# Refining a nanobody against a PadR family transcriptional regulator

Target, a PadR family transcriptional regulator: MAKSTTLLQGTLDLLILHSLGRGPLHGYAIAQTIHLLSDEVLTVEEGSLYPALYRLELDGALSSSWGLSENNRKAKYYEITRRGRKLIADQHQAWDRLSAAVDRVLARQPQ

Starting nanobody, numbered sequentially along the chain: QVQLVESGGGLVQAGGSLRLSCAASGRILSNGALGWFRQAPGKERESVAAIFLSDGSPHYADSVKGRFTISRDNSKNTVYLQMNSLKPEDTAVYYCAAIFFGSGEPGGITEYWGQGTQVTVSS

In silico complex, binder last:
């Protein structure tokens, strides 16, 4: 069985990078953006979100800085880099390939 | 609570190697990362390498890929940073960090930091 964590991480990276297309957001706002844009189908838990953000920052796709949130509390803001924007196309292609492969398996019946 | 103690820093000539150690004690959560950061004089602290605890995967900043290796001894809660082919620009205070994800609160991360160990690479 294919490892769902690997598949989820690749998909989540694309969604995070896309959500930052209009400027910096803190983590809660990123999760909320994904939730809203998916018509409330996708719920990204903090336990999945923040590891992906840290990994993307290490990879150079994001930069971060501390600031104040809407509630005047310390929050880490993330901003997509030029490298991050280039990665969107690669991640989208990987998703297209994976989703098409899954669809083919599901459409074909073993006996 | 987590406590982190770094060791292994020192003075080394360019092209040389050092191995940093970080002993972690306390409650290590499975959804987190153990990593290394560094700060050179007059610069902001930057992430160097991390091991993610959920799957054991290592990740590296571009500036150190191919030269540095992060590893973990699970039985001793110790994280290592093997630094090869050192350059003068690697000179910094190196900090071990434990970063835990998720809590339900805004911000969503908890960070614990070691005291730092000096690495100096002479040309």
């Amino acid at each position: 069985m294919a490892k769902s964590t690997t598949l989820l991480q690749g998909t989540l990276d694309l969604l995070i990078l896309h959500s930052l297309g209009r400027g910096p957001l803190h983590g809660y706002a990123i999760a909320q953006t994904i939730h809203l844009l998916s018509d409330e189908v996708l719920t990204v838990e903090e336990g999945s979100l923040y590891p992906a953000l840290y990994r993307l920052e290490l990879d150079g796709a994001l930069s971060s800085s501390w600031g104040l949130s809407e509630n005047n509390r310390k929050a880490k803001y993330y901003e997509i880099t030029r490298r991050g924007r280039k990665l969107i196309a690669d991640q989208h292609q990987a998703w297209d390939r994976l989703s098409a492969a899954v669809d083919r398996v599901l459409a074909r019946q073993p006996q | 609570q987590v406590q982190l103690v770094e060791s292994g820093g020192g003075l080394v000539q360019a092209g040389g190697s050092l191995r940093l150690s970080c002993a972690a004690s306390g409650r290590i959560l499975s959804n987190g990362a153990l990593g290394w950061f560094r700060q050179a004089p007059g610069k902001e602290r930057e992430s160097v390498a991390a091991i993610f605890l959920s799957d054991g995967s290592p990740h590296y900043a571009d500036s150190v890929k191919g030269r540095f290796t992060i590893s973990r001894d699970n039985s001793k809660n110790t994280v290592y940073l093997q630094m090869n082919s050192l350059k003068p620009e690697d000179t910094a205070v190196y900090y071990c960090a434990a970063i835990f994800f998720g809590s339900g609160e805004p911000g969503g991360i908890t960070e614990y930091w070691g005291q730092g160990t000096q690495v100096t690479v002479s040309s």

All structures and binding effects described here came from structure prediction, and none was measured in a laboratory.

## CDR3 and CDR1

The first step put leucine in place of the nanobody's Gly107, lysine in place of Gly108 and methionine in place of Glu111, and was predicted to bind far worse than the start. No reliable pose emerged. Originally, the Gly107 backbone had hydrogen-bonded to target Tyr50 and Glu111 had rested against target Trp66, so disturbing either may have mattered.

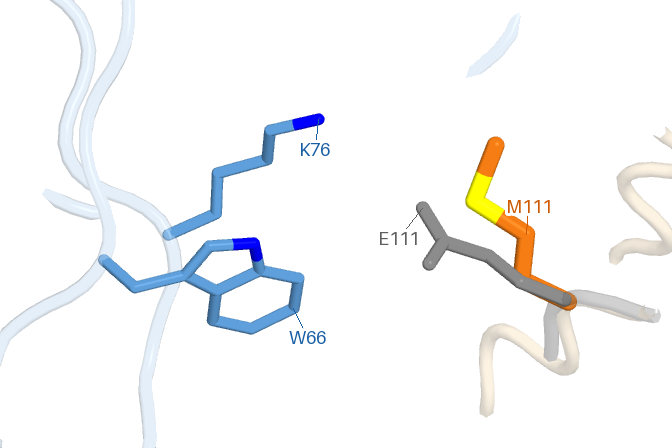
Methionine (orange) in place of Glu111 (gray), overlaid on the earlier pose, with target Trp66 and Lys76 (blue). Only one of the repeated predictions is pictured each time, with dashes for its possible hydrogen bonds; a bond that most other predictions lack is treated as absent in the text.

Isoleucine in place of Gly102, arginine in place of Gly104 and aspartate in place of Glu105 left the prediction about level. These positions at most grazed the target before or after, which may explain their tolerance. The starting design stayed.

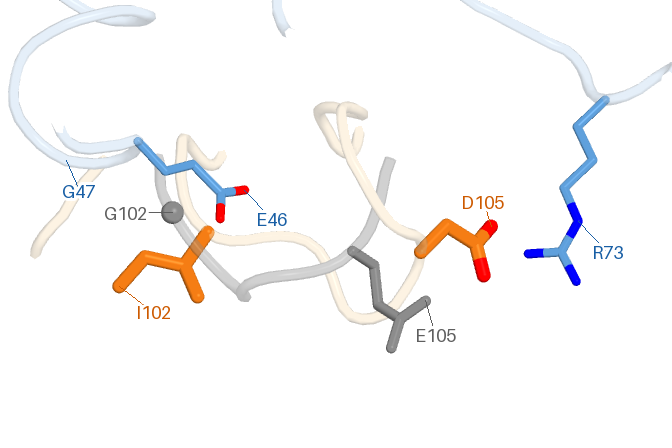
Aspartate at 105 and isoleucine at 102, with target Glu46, Gly47 and Arg73.

In CDR1, tyrosine in place of Leu29 and valine in place of Ala33 came out behind in the prediction. Position 29 had no stable contact either way. Valine lost alanine's packing against target Tyr54, and binder Ile109 came off target Trp66.

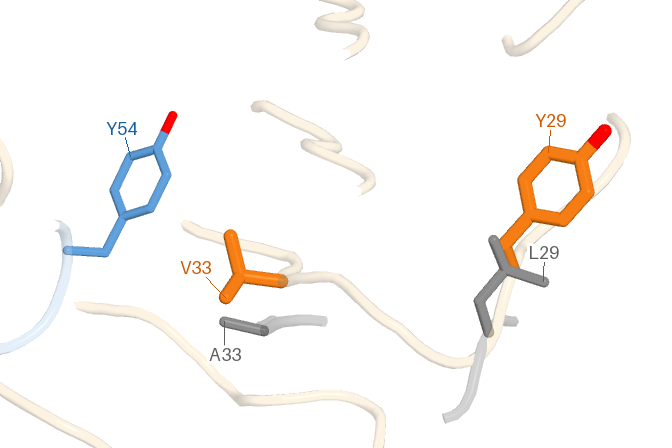
Valine at 33 and tyrosine at 29, with target Tyr54.

Proline in place of Ile109 was predicted to strengthen binding and became the best design so far. It kept isoleucine's contacts with target Tyr50 and Lys76 but gave up Trp66. Binder Gly107 traded its hydrogen bond to Tyr50 for a backbone pairing with Lys76. Proline restricts the main chain, so it may have shaped the loop for that pairing.

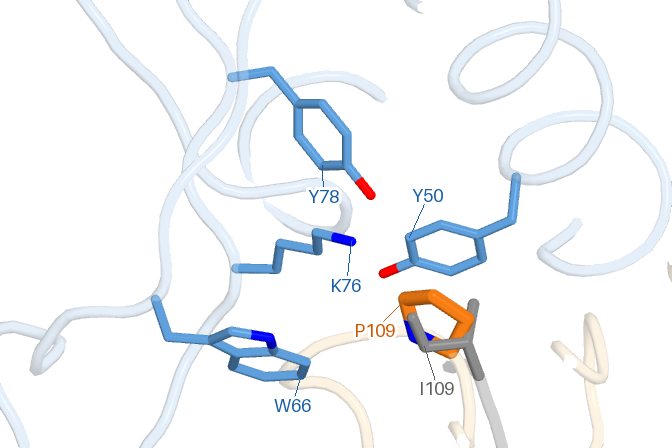
Proline at 109, with target Tyr50, Trp66, Lys76 and Tyr78.

Tryptophan in place of Glu111 was inferior by the score to the proline design. Glutamate had packed against target Trp66 and formed a salt bridge with Lys76. The uncharged ring lay against target Tyr54 instead, while binder Phe101 lost that contact and the Gly107 backbone pairing disappeared.

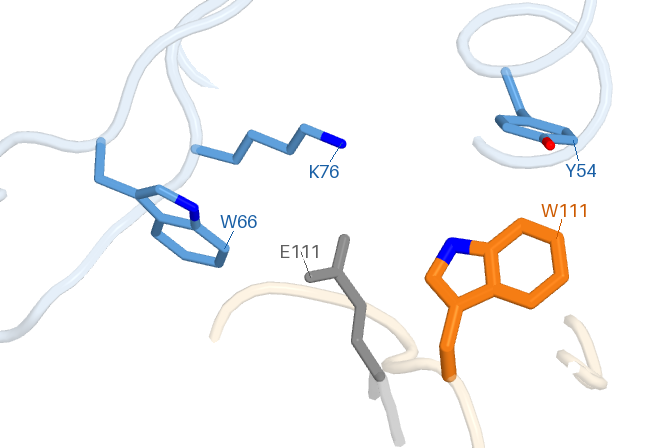
Tryptophan at 111, with target Tyr54, Trp66 and Lys76.

With valine in place of Ala33 and phenylalanine in place of Gly107, the predicted effect was negative. This time valine stayed against target Tyr54. Phenylalanine reached target Arg73 but lacked the backbone bond to Lys76, a plausible cost, though neither substitution was tested alone.

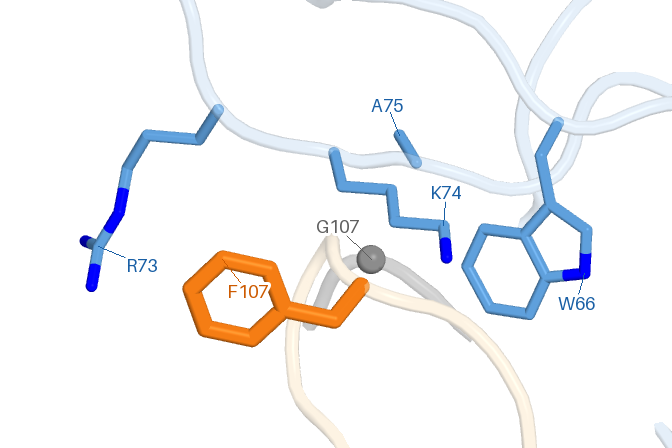
Phenylalanine at 107, with target Trp66, Arg73, Lys74 and Ala75.

Arginine in place of Gly102 and tyrosine in place of Pro106 came out ahead in the prediction, and both were carried forward. Position 102 still only brushed target Glu46, while the faint contact at 106 moved from target Tyr50 to Lys74. The benefit may have been indirect, since the backbone of binder Ser103 gained a hydrogen bond to Glu46.

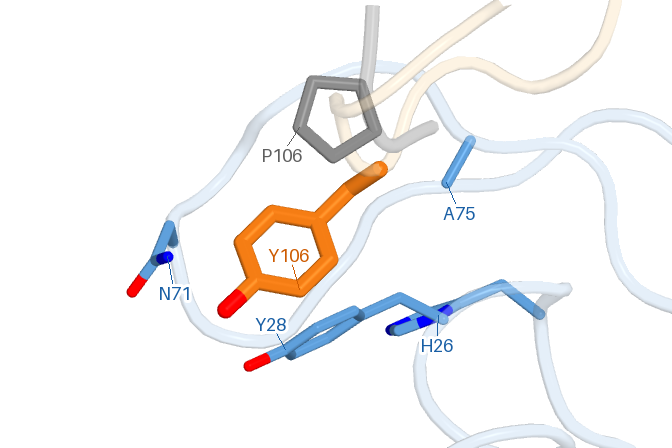
Tyrosine at 106, with target His26, Tyr28, Asn71 and Ala75.

## The face against the target's Tyr54 helix

Lysine in place of Ala50, tyrosine in place of Phe101 and leucine in place of Glu105 were predicted to weaken binding greatly. The complex could not be placed with confidence. Ala50 and Phe101 had both lain against target Tyr54, where a long, charged lysine or an added hydroxyl might fit poorly.

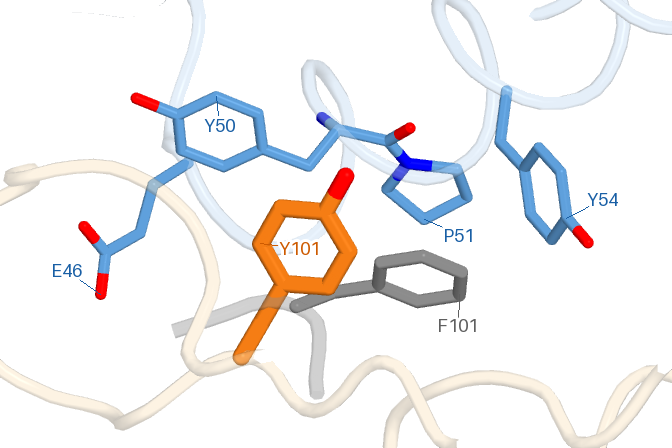
Tyrosine at 101, overlaid on the earlier pose, with target Glu46, Tyr50, Pro51 and Tyr54.

In CDR2, isoleucine in place of Phe52 and lysine in place of His59 fell far behind in the prediction, again without a dependable pose. Phe52 had covered target Pro51, Tyr54 and Arg55, a surface isoleucine probably could not span. Lysine may also have been repelled by Arg55, which His59 had touched.

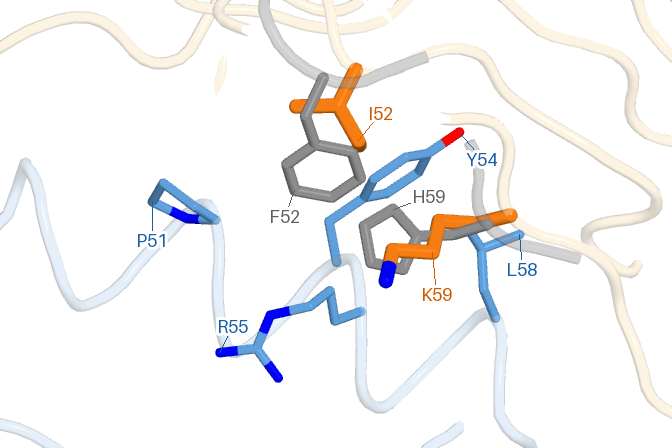
Isoleucine at 52 and lysine at 59, with target Pro51, Tyr54, Arg55 and Leu58.

## CDR3 between the target's helix and strands

Asparagine in place of Gly107 was predicted to bind worse than the best design so far. It kept the backbone pairing with target Lys76 and added packing against Lys74 and Ala75. However, binder Ser103 lost its bond to target Glu46, which may have outweighed those additions.

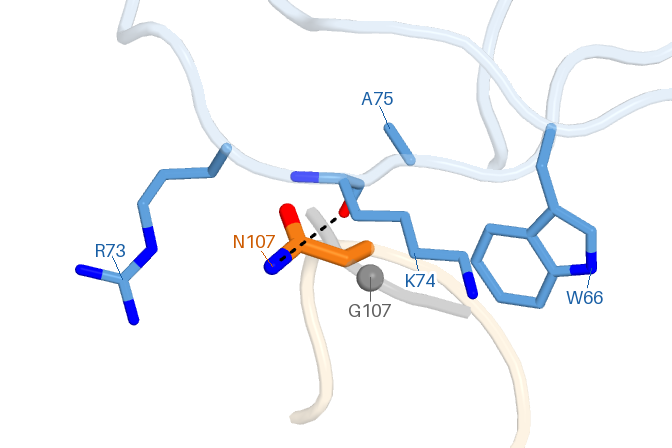
Asparagine at 107, with target Trp66, Arg73, Lys74 and Ala75.

Tryptophan in place of Phe101, arginine in place of Glu105 and glutamate in place of Pro109 were far inferior by the score. Local contacts did not explain it: 101 and 109 kept their partners, 109 added a hydrogen bond to target Tyr78, and 105 remained free. The losses lay elsewhere, as binder Phe52 and His59 left target Arg55 and the Ser103 bond broke.

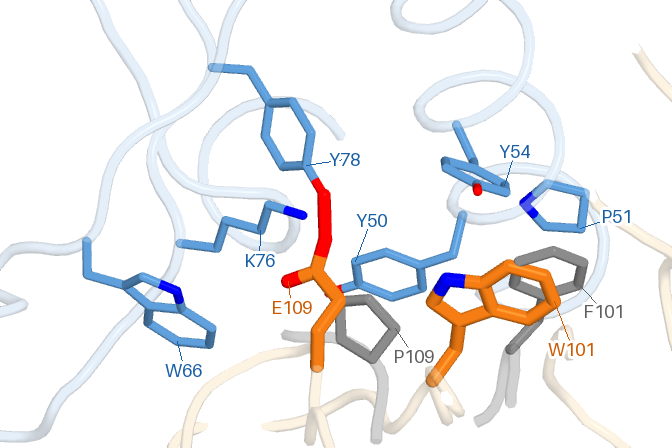
Glutamate at 109 and tryptophan at 101, with target Tyr50, Pro51, Tyr54, Lys76 and Tyr78.

Leucine in place of Gly107 and methionine in place of Glu111 had a strongly negative predicted effect. Leucine touched target Lys74 and methionine found no steady partner, leaving target Lys76 without its backbone pairing or salt bridge. Binder Ala33 and Ser47 also lost their packing against the helix, suggesting a wider shift.

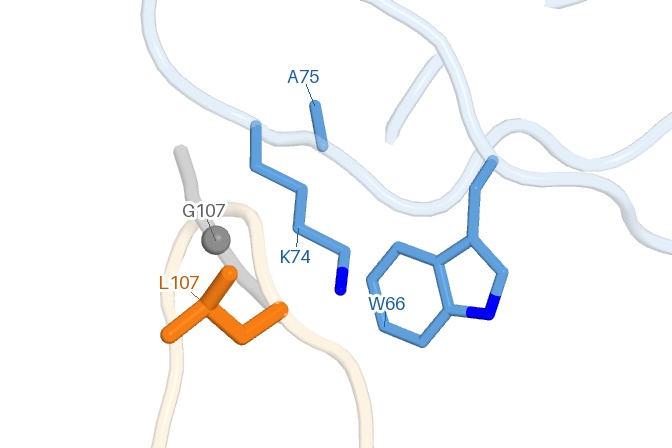
Leucine at 107, with target Trp66, Lys74 and Ala75.

Phenylalanine in place of Pro109 was predicted to bind much worse. The ring kept target Tyr50 but exchanged Lys76 for Tyr54, which lost binder Phe37 and Ala50. The added bulk may have pushed the nanobody out of position, and new contacts from its His59 to target Leu58 and Asp59 did not compensate.

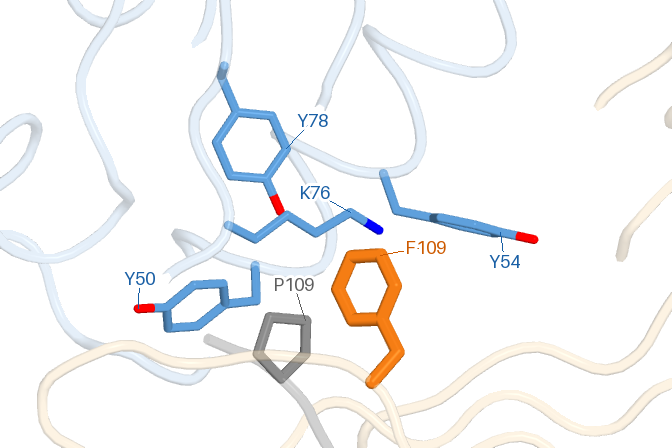
Phenylalanine at 109, with target Tyr50, Tyr54, Lys76 and Tyr78.

Valine in place of Ile99 and histidine in place of Tyr106 were roughly neutral by the score and were not kept. Valine still met target Tyr54, and histidine sat more firmly against Lys74. Other changes may have cancelled out: CDR2 gained contact with target Leu58 and Asp59, while some packing against Tyr54 and Pro51 was lost.

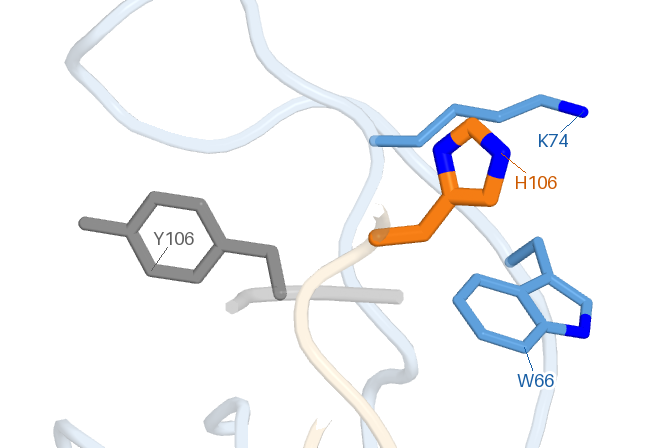
Histidine at 106, with the earlier binder overlaid on the new pose, beside target Trp66 and Lys74.

Aspartate in place of His59, glutamate in place of Gly107 and isoleucine in place of Thr110 were superior by the score, and all were kept. Glu107 retained the backbone pairing with target Lys76 and extended it to Lys74. It also packed against target His26, Tyr28 and Ala75 and hydrogen-bonded to Tyr50 and the Tyr28 backbone, as suits a carboxylate on a flexible stem.

Binder position 59 moved from target Arg55 to Leu58, and 110 stayed out of contact. Glu107 therefore looked like the main contributor, although this step did not isolate it.

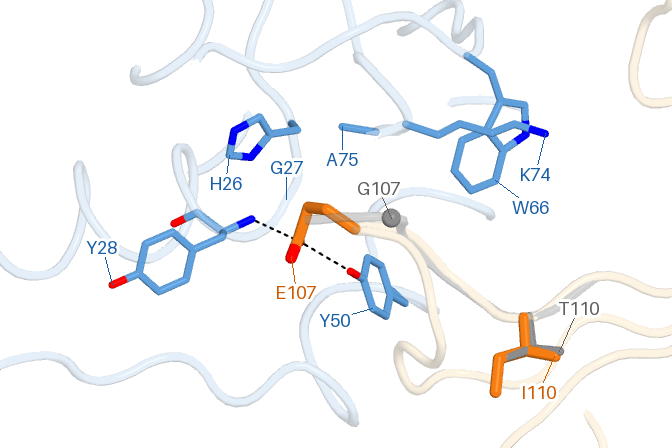
Glutamate at 107 and isoleucine at 110, with target His26, Tyr28, Tyr50, Lys74 and Ala75.

On this new background, tryptophan in place of Glu111 came out far behind in the prediction. Glutamate had packed against and hydrogen-bonded to target Trp66 while pairing with the charge of Lys76. Tryptophan merely grazed Lys76, and new contacts made by binder Tyr106 did not make up the difference.

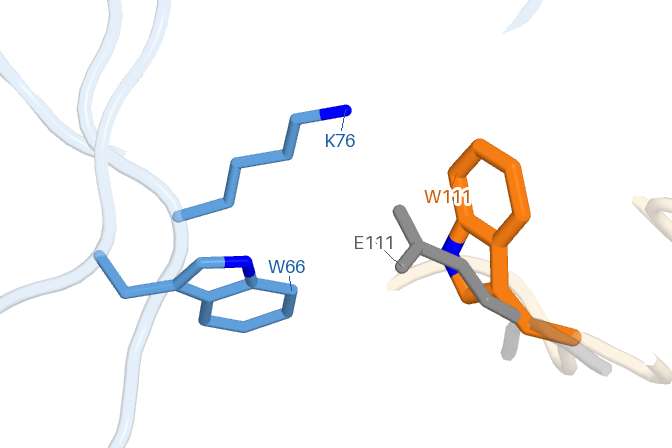
Tryptophan at 111, with target Trp66 and Lys76.

## The whole interface

The best design overall carried Asp59, Arg102, Tyr106, Glu107, Pro109 and Ile110. It was predicted to bind far better than the start, with a confidently modelled interface.

Final sequence: QVQLVESGGGLVQAGGSLRLSCAASGRILSNGALGWFRQAPGKERESVAAIFLSDGSPDYADSVKGRFTISRDNSKNTVYLQMNSLKPEDTAVYYCAAIFFRSGEYEGPIEYWGQGTQVTVSS

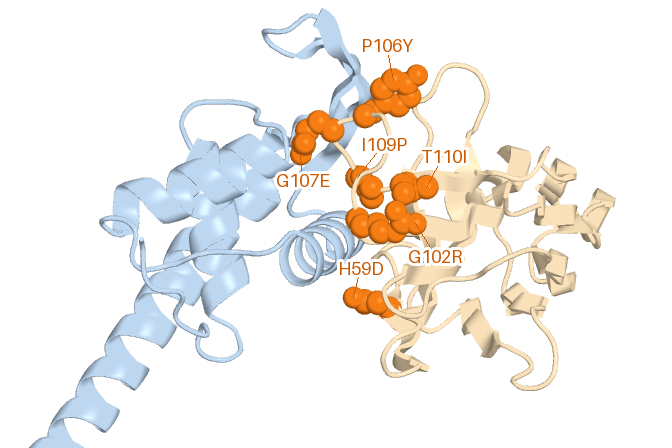
The final complex, with the target pale blue, the nanobody pale orange and side chains that differ from the start as orange spheres.

The predictions favored a nonpolar face against target Tyr50, Pro51 and Tyr54. The binder supplied it with phenylalanines at 37, 52 and 101, alanines at 33 and 50, and an aliphatic residue at 99. At the edge, its Asp62 paired with target Arg83.

Toward the target's strands, they favored proline at binder position 109, glutamate at 111 for Trp66 and Lys76, and a backbone at 107 able to pair with Lys76. Glutamate at 107, with its added hydrogen bonds, belonged to the best combination, as did a loop shape that let Ser103 reach target Glu46.

By the same predictions, the things to avoid were uncharged replacements at 111, phenylalanine at 109, and leucine, phenylalanine or asparagine at 107, though some appeared only in combination. Both variants that put lysine into CDR2 also fared badly. New local contacts tended not to help when established ones were lost elsewhere.